# Substitutions in a minibinder against ribosomal protein bS6

The target was bS6, a protein of the small ribosomal subunit, from Verrucomicrobiota. Its site comprised the edge and face of a β-sheet, an adjoining helix and nearby loops bearing positive charges. All structures and binding effects described here were predicted by computation, and none was measured in an experiment.

Target sequence: MKRYEGLFILNGSITKEDTIKEVIEKITQEIIAVGGRVETIQKMDKRPFARVANKKHTSGYYVNFVFECQPTVLANLRNKFAFDEQIFRIIFTCASKKSLAVANEEKQKQ

Starting binder, 93 residues: GYYIETFEYKDEEGYKVRAEVLYEPGHYDPEYAPVVGMILIAEDKNGEDVEDESIYEPVEKLIEIIKEKYPKNESLKDTLEELKGFVEYKLSQ

Structure prediction before any mutation:
């Protein structure tokens, strides 16, 4: 098991909070289905894209997941999510031991 | 096909960065294939995962290598800008 961060950029046409919650739950269940585990979900709200080449797609809803899975299944997760019409783009990277989990503990102590 | 393509860069200190790019299927030429996902892995010389400021310049070098290979792929450029922003966000934590 390794820890990863996944930046999910949801389709900007999604504006209803209930739909965002449904997509977040779907992502969570897919991670669980491959034997993974979700540690943290950070909603980063609607944001303009860093670069806009296509004027039809100018913004999206950003969600960061910290999760664990076997490295061998990470590409399968990427493939499943990349072809989901509700998910515009995904970027996975490694997560350090001190990432969002440590930050959350410090906030709770305050 | 060009369903998945891997790019690597290793610097003088042994930091290795690797990007796995997932292209939308059904395209013959990666120059014009939309990018739907990306995985970035960064490792030190011992093969251990690294996520601190030491990977920033290797990641920028990797991004330039990818852009140079497919200079007309606008979806790839968009994805690489999101990657750059995500790495900067994580390093600022």

In the starting complex, Met38 and Leu40 in the binder's third strand paired with the backbone of target Ile90 and Phe92. The binder's second helix lay across the sheet and reached the loop carrying target Arg51. Each mutant was built on the current lead, initially this design, and compared with it. All substitutions were in the binder.

## 1. Glu51→Pro/Lys77→Leu

Glu51→Pro/Lys77→Leu scored above the starting design and became the current lead. Lys77, in the binder's second helix, had held a positive charge near target Arg51. Leucine kept the contact without the charge, plausibly relieving repulsion. In a binder loop, Pro51 gave up glutamate's contact with target Ser96 and only grazed Lys97. Either substitution could have supplied the gain.

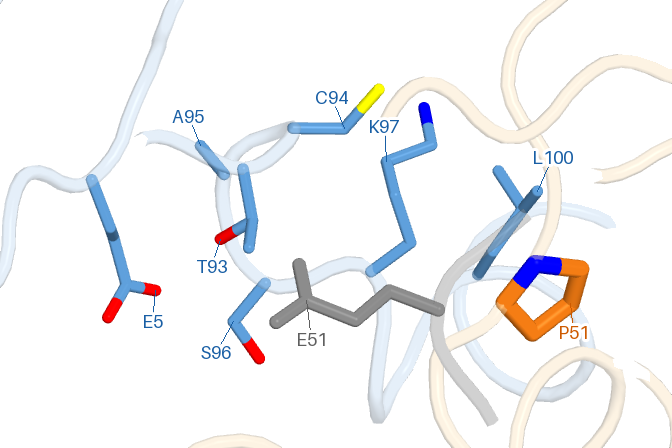
Glu51→Pro near target Ser96 and Lys97, with the old side chain gray, the new one orange and target residues blue. Dashes in these pictures mark polar contacts in a single prediction; only those that persist from model to model count as bonds in the text.

## 2. Ile39→Asp/Ser92→Tyr

Ile39→Asp/Ser92→Tyr left predicted binding about the same and was not kept. In the binder's third strand, Asp39 still met target Leu74 and Phe92, and now formed a salt bridge with Arg78. That charge pair may have offset the loss of hydrophobic surface. Binder Tyr92 just brushed target Lys98, where serine had made no lasting contact.

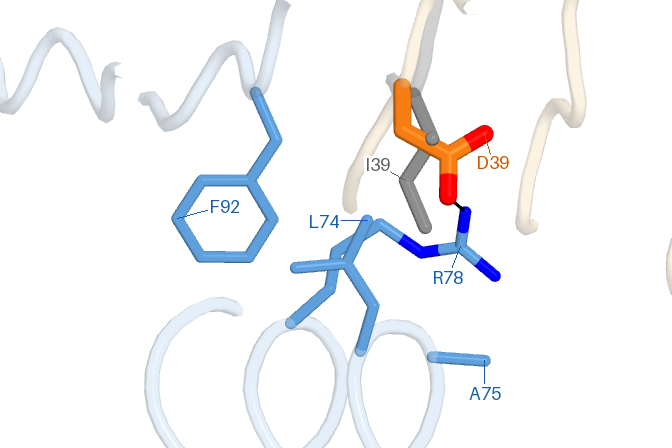
Ile39→Asp among target Leu74, Arg78 and Phe92.

## 3. Met38→Lys/Gln93→Glu

With Met38→Lys/Gln93→Glu, predicted binding was far weaker. Binder residue 38 lost its backbone hydrogen bonds to target Ile90 and Phe92, leaving only glancing contacts. The binder's last residue, previously free of steady contacts, now skimmed target Lys98. A charge disturbing the strand pairing seemed the likelier cause, although lysine was not tested alone.

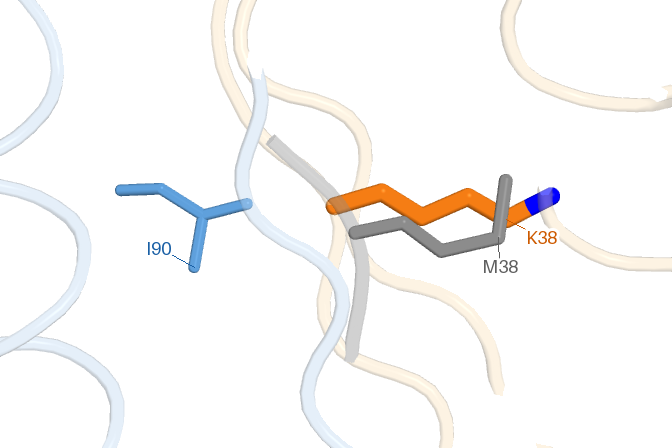
Met38→Lys beside target Ile90.

## 4. Ile4→Val/Val36→Lys

Ile4→Val/Val36→Lys gave stronger predicted binding, and both substitutions entered the current lead. In the binder's third strand, Val36 had touched target Ala82, whereas lysine reached Phe83 as well. Its long hydrocarbon stem may have covered more of that helix. Binder residue 4, in the first strand, stayed at the fringe of target Arg78, and its contribution could not be separated.

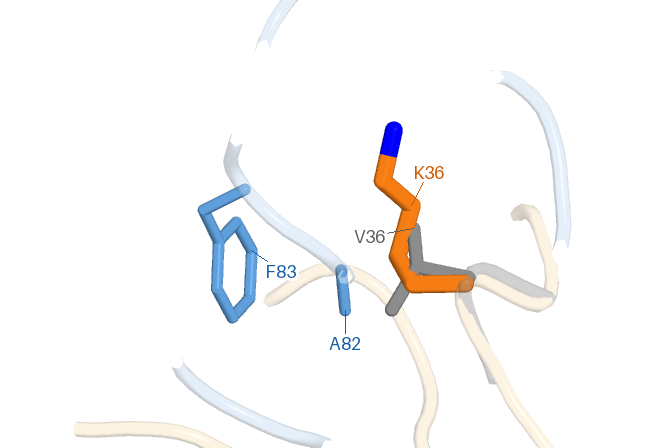
Val36→Lys with target Ala82 and Phe83.

## 5. Leu22→Ser/Lys90→Leu

The Leu22→Ser/Lys90→Leu mutant scored about level with the current lead and was set aside. Ser22, in the binder's second strand, retained target Arg78 but lost Phe83. On the second helix, binder Leu90 still touched target Glu5 but lacked lysine's salt bridge to it, its contact with Thr93 and its hydrogen bond to the Cys94 backbone. New contacts elsewhere with target Ala82 and Arg89 may have compensated.

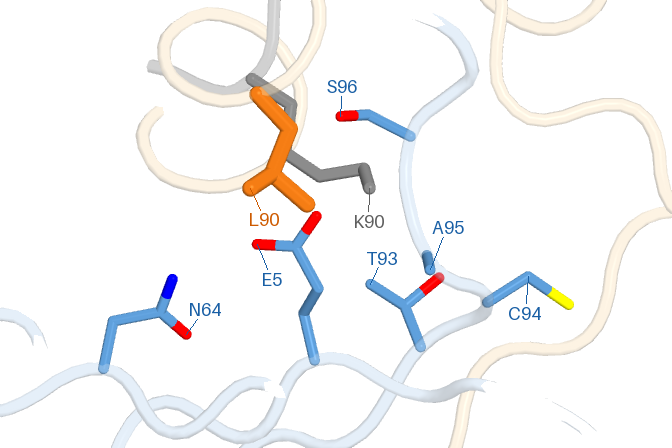
Lys90→Leu near target Glu5, Thr93 and Cys94.

## 6. Leu40→Pro/Glu81→Pro

Leu40→Pro/Glu81→Pro scored far below the current lead, and the complex could not be modelled reliably. Binder Leu40 had made backbone hydrogen bonds to target Phe92 and Thr93, while binder Glu81 had rested against target Arg51. Proline lacks an amide hydrogen and restricts the backbone, so it could have disrupted the paired strand, the second helix or both.

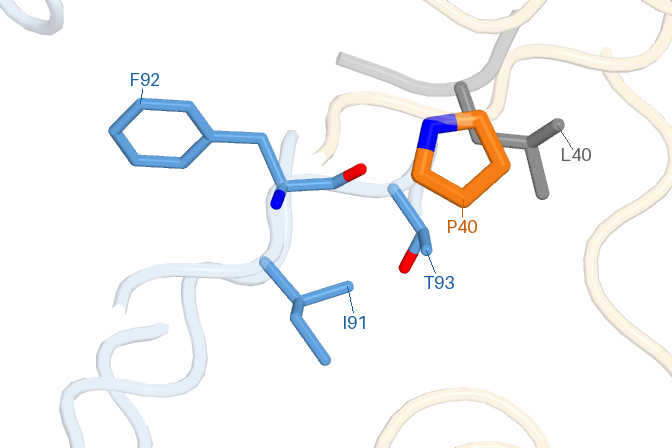
Leu40→Pro with target Ile91, Phe92 and Thr93.

## 7. Leu40→Phe/Pro51→Lys

Predicted binding hardly moved with Leu40→Phe/Pro51→Lys, so the current lead stood. Binder Phe40 preserved the backbone hydrogen bonds to target Phe92 and Thr93, suggesting that this position worked mainly through its backbone. Binder Lys51, like the proline before it, made only faint contact with the target's C-terminal tail.

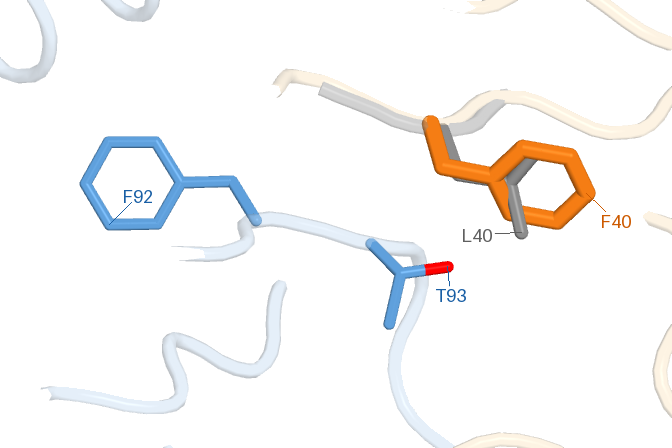
Leu40→Phe alongside target Phe92 and Thr93.

## 8. Val4→Thr/Phe86→His

Val4→Thr/Phe86→His roughly tied with the current lead and was not adopted. Phe86, on the binder's second helix, had covered target Glu5, Leu7, Asn64 and Thr93. The smaller, more polar histidine kept only Leu7. Binder residue 4 remained marginal to target Arg78. The contacts did not explain why the reduced coverage cost so little.

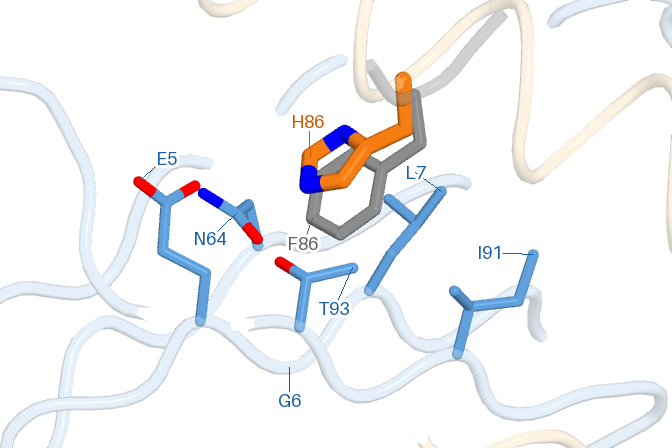
Phe86→His with target Glu5, Leu7, Asn64 and Thr93.

## 9. Ser75→Thr/Asp78→Leu

Ser75→Thr/Asp78→Leu made no appreciable difference to predicted binding. On the binder's second helix, Asp78 had formed salt bridges with target Arg51 and Lys55. Leucine instead lay against target Phe49, Arg51 and Arg89, perhaps an even trade of charge pairing for nonpolar contact. Binder residue 75 shifted its light touch from target Arg89 to Ala53.

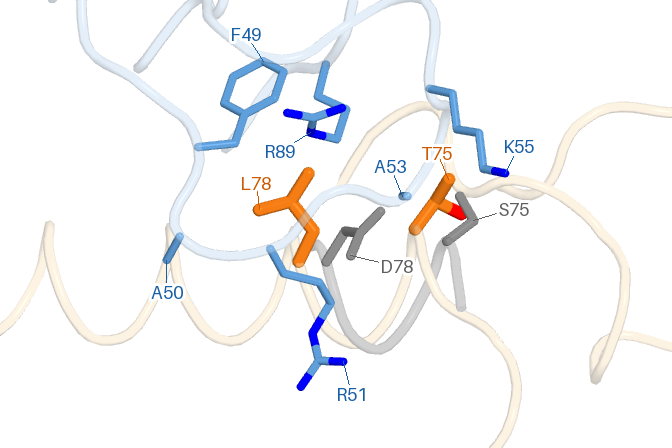
Ser75→Thr/Asp78→Leu near target Phe49, Arg51, Lys55 and Arg89.

## 10. Asp78→Gln/Glu82→Val

Asp78→Gln/Glu82→Val scored on a par with the current lead. Binder Gln78 exchanged the salt bridges for hydrogen bonds to target Arg89 and the Arg51 backbone. One turn along, binder Val82 lost glutamate's hydrogen bonds to target Ala50 and Tyr62 but nestled against Ile9, Phe49 and Ile91. This mixed patch apparently accepted either polar or hydrophobic partners.

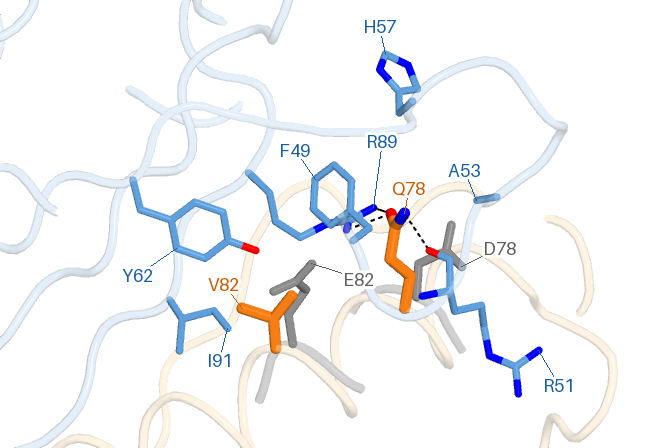
Asp78→Gln/Glu82→Val among target Phe49, Arg51, Tyr62, Arg89 and Ile91.

## 11. Thr79→Arg/Lys90→Leu

For Thr79→Arg/Lys90→Leu, predicted binding was much weaker. Thr79, on the binder's second helix, had hydrogen-bonded to target Arg89. Arginine reached the backbone of target Phe88 but placed a like charge beside Arg89. Binder Leu90 again lost lysine's polar contacts. Since that substitution had been tolerated in mutant 5, the charge or bulk of binder Arg79 was the more probable cause.

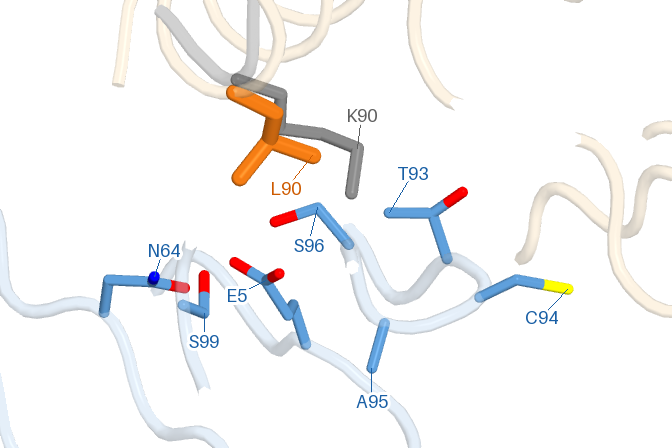
Lys90→Leu with target Glu5, Thr93 and Cys94.

## 12. Glu81→Leu/Glu82→Asp

Glu81→Leu/Glu82→Asp scored close to the current lead, which was retained. Binder residue 81 no longer leaned on target Arg51. The shorter binder Asp82 kept its hydrogen bond to target Tyr62 but let go of Ile9 and Ala50. Salt bridges to target Arg51 also disappeared, suggesting that they added little or were offset by new hydrogen bonds to target Ile90 and Thr93.

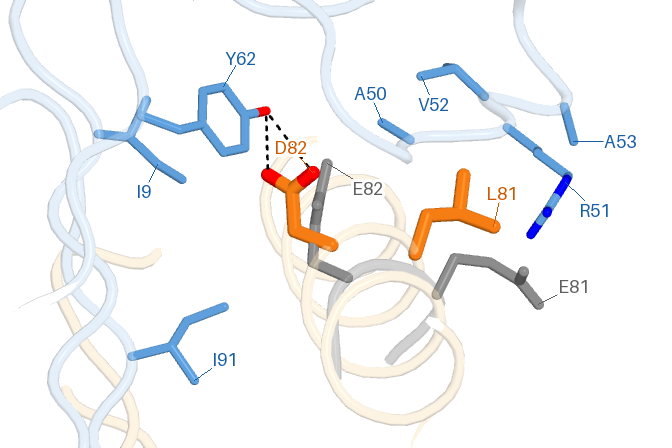
Glu81→Leu/Glu82→Asp near target Ile9, Ala50, Arg51 and Tyr62.

## 13. Tyr2→Asn/Asp52→Gln

After Tyr2→Asn/Asp52→Gln, predicted binding was essentially unchanged. Near the binder's N-terminus, residue 2 moved from target Asn79 to Phe83. In the binder's first helix, the longer Gln52 settled against target Ser96, which aspartate had scarcely reached. These rim contacts seemed to matter little.

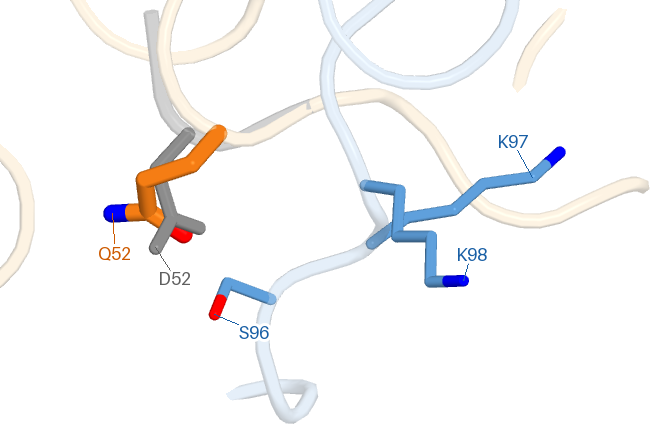
Asp52→Gln beside target Ser96, Lys97 and Lys98.

## 14. Glu82→Asp/Leu83→Met

Glu82→Asp/Leu83→Met scored neither clearly above nor below the current lead. Binder Asp82 again held target Tyr62 and lost Ile9 and Ala50, this time adding a salt bridge to Arg89. Next to it, the flexible binder Met83 met target Ile91 more loosely than leucine had. The gains and losses may have cancelled.

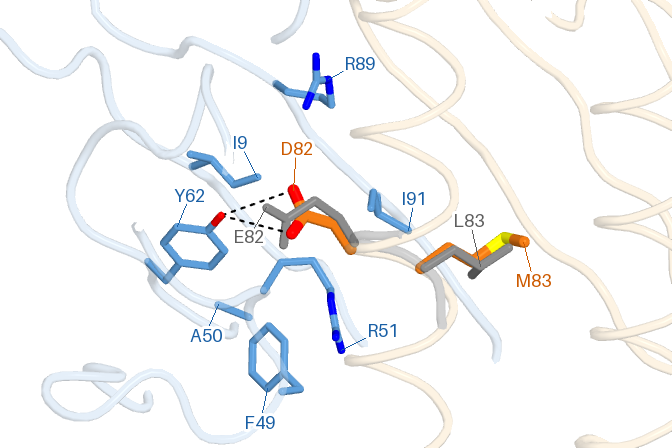
Glu82→Asp/Leu83→Met with target Tyr62, Arg89 and Ile91.

## 15. Met38→Tyr/Glu82→Gln

The Met38→Tyr/Glu82→Gln mutant scored below the current lead. Binder Tyr38 preserved the strand pairing and added contact with target Ile91. Binder Gln82 kept target Ile9 and Tyr62, lost Ala50 and hydrogen-bonded to Arg89. Elsewhere, salt bridges to target Arg51 and Glu5 vanished. The bulky ring might have shifted the fit, but the contacts gave no clear explanation.

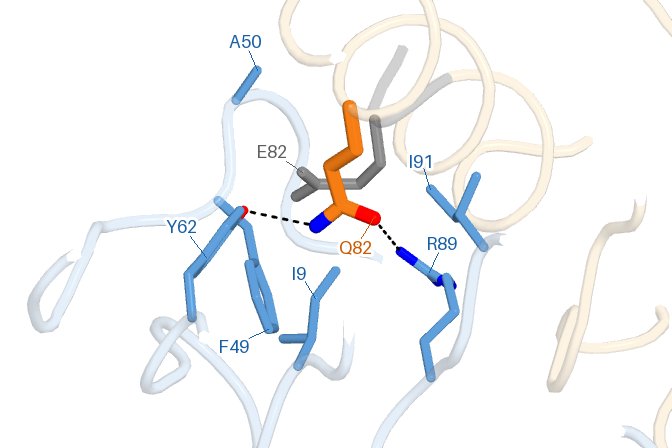
Glu82→Gln among target Ile9, Ala50, Tyr62 and Arg89.

## 16. Asp52→Ala/Glu53→Gly

Asp52→Ala/Glu53→Gly had little effect on predicted binding. The two acids in the binder's first helix had only skirted target Ser96 and Lys98, and their small replacements made no persistent contact. There was probably little to lose at this edge.

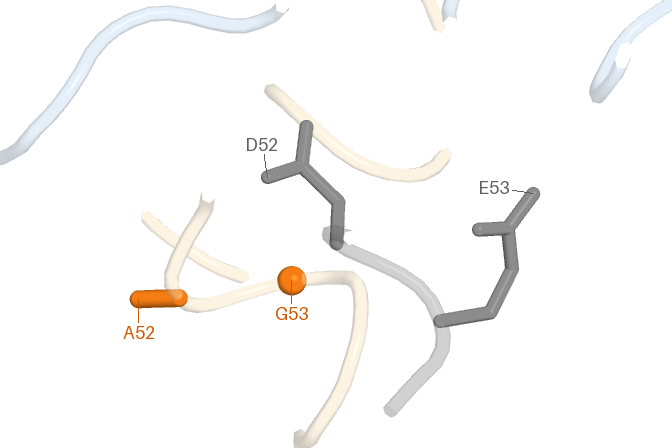
Asp52→Ala/Glu53→Gly, with the old binder overlaid on the new pose and no target residue near enough to draw.

## 17. Leu77→Ala/Phe86→Leu

Leu77→Ala/Phe86→Leu approximately matched the current lead and was not carried forward. Binder Ala77 no longer reached target Arg51, consistent with the idea that removing a positive charge there mattered more than leucine's contact. Binder Leu86 kept target Leu7 and Thr93 but lost Glu5 and Asn64, so a smaller hydrophobic group appeared adequate.

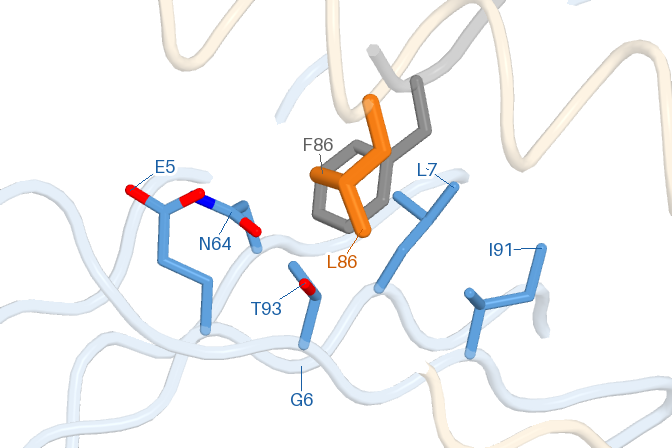
Phe86→Leu near target Glu5, Leu7, Asn64 and Thr93.

## 18. Asp78→Glu/Glu81→Arg

Predicted binding stayed much the same with Asp78→Glu/Glu81→Arg. Although still acidic, binder residue 78 lost its salt bridges to target Arg51 and Lys55 and met Thr58 instead. Binder residue 81 moved from target Arg51 to Val52. The charge pairs around this target loop again looked replaceable.

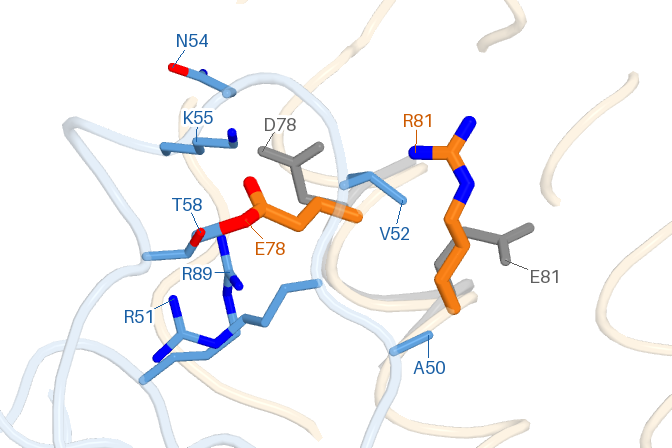
Asp78→Glu/Glu81→Arg with target Arg51, Val52, Lys55 and Thr58.

## 19. Asp52→Thr/Phe86→Leu

Asp52→Thr/Phe86→Leu scored about even with the current lead. Binder Thr52 replaced a slight contact with target Ser96 by a hydrogen bond to the Cys94 backbone. Binder Leu86 retained only target Leu7, and binder Tyr89 lost target Gln42 and Met44. Added contacts around the target's tail may have balanced these losses.

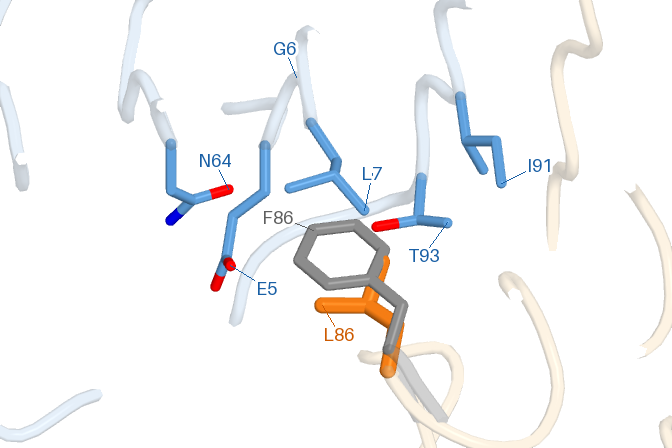
Phe86→Leu with target Glu5, Leu7, Asn64 and Thr93.

## The final design and what the predictions favored

The best design was mutant 4, which scored above the start and had a confidently predicted interface. It carried Ile4→Val/Val36→Lys/Glu51→Pro/Lys77→Leu.

Final binder: GYYVETFEYKDEEGYKVRAEVLYEPGHYDPEYAPVKGMILIAEDKNGEDVPDESIYEPVEKLIEIIKEKYPKNESLLDTLEELKGFVEYKLSQ

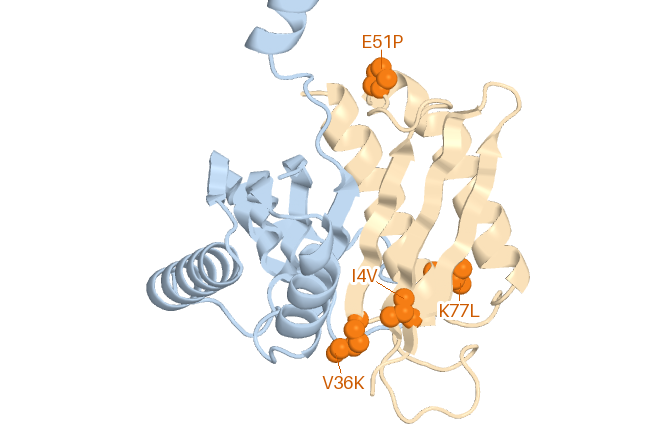
The whole final complex, with the target pale blue, the binder pale orange and side chains that differ from the start as orange spheres.

The predictions favored a binder strand paired with target Ile90 and Phe92, with methionine at binder position 38 and leucine or phenylalanine at 40. Facing the target helix, binder position 39 accepted isoleucine or an aspartate paired with target Arg78. The long lysine at binder position 36, reaching target Phe83, belonged to an improving pair.

On the binder's second helix, the predictions favored an uncharged residue at 77 beside target Arg51 and a small, polar threonine at 79 beside target Arg89. Binder positions 82, 83 and 86 covered the sheet with some latitude: an acid or valine at 82, leucine or methionine at 83, and phenylalanine, leucine or histidine at 86, each reaching target Leu7. The salt bridges from binder positions 78 and 90 appeared dispensable.

The binder features to avoid were lysine or tyrosine at 38, arginine at 79, and proline within the paired strand or second helix. Each accompanied weaker predicted binding, though all were tested in pairs, so their individual roles remained inferences.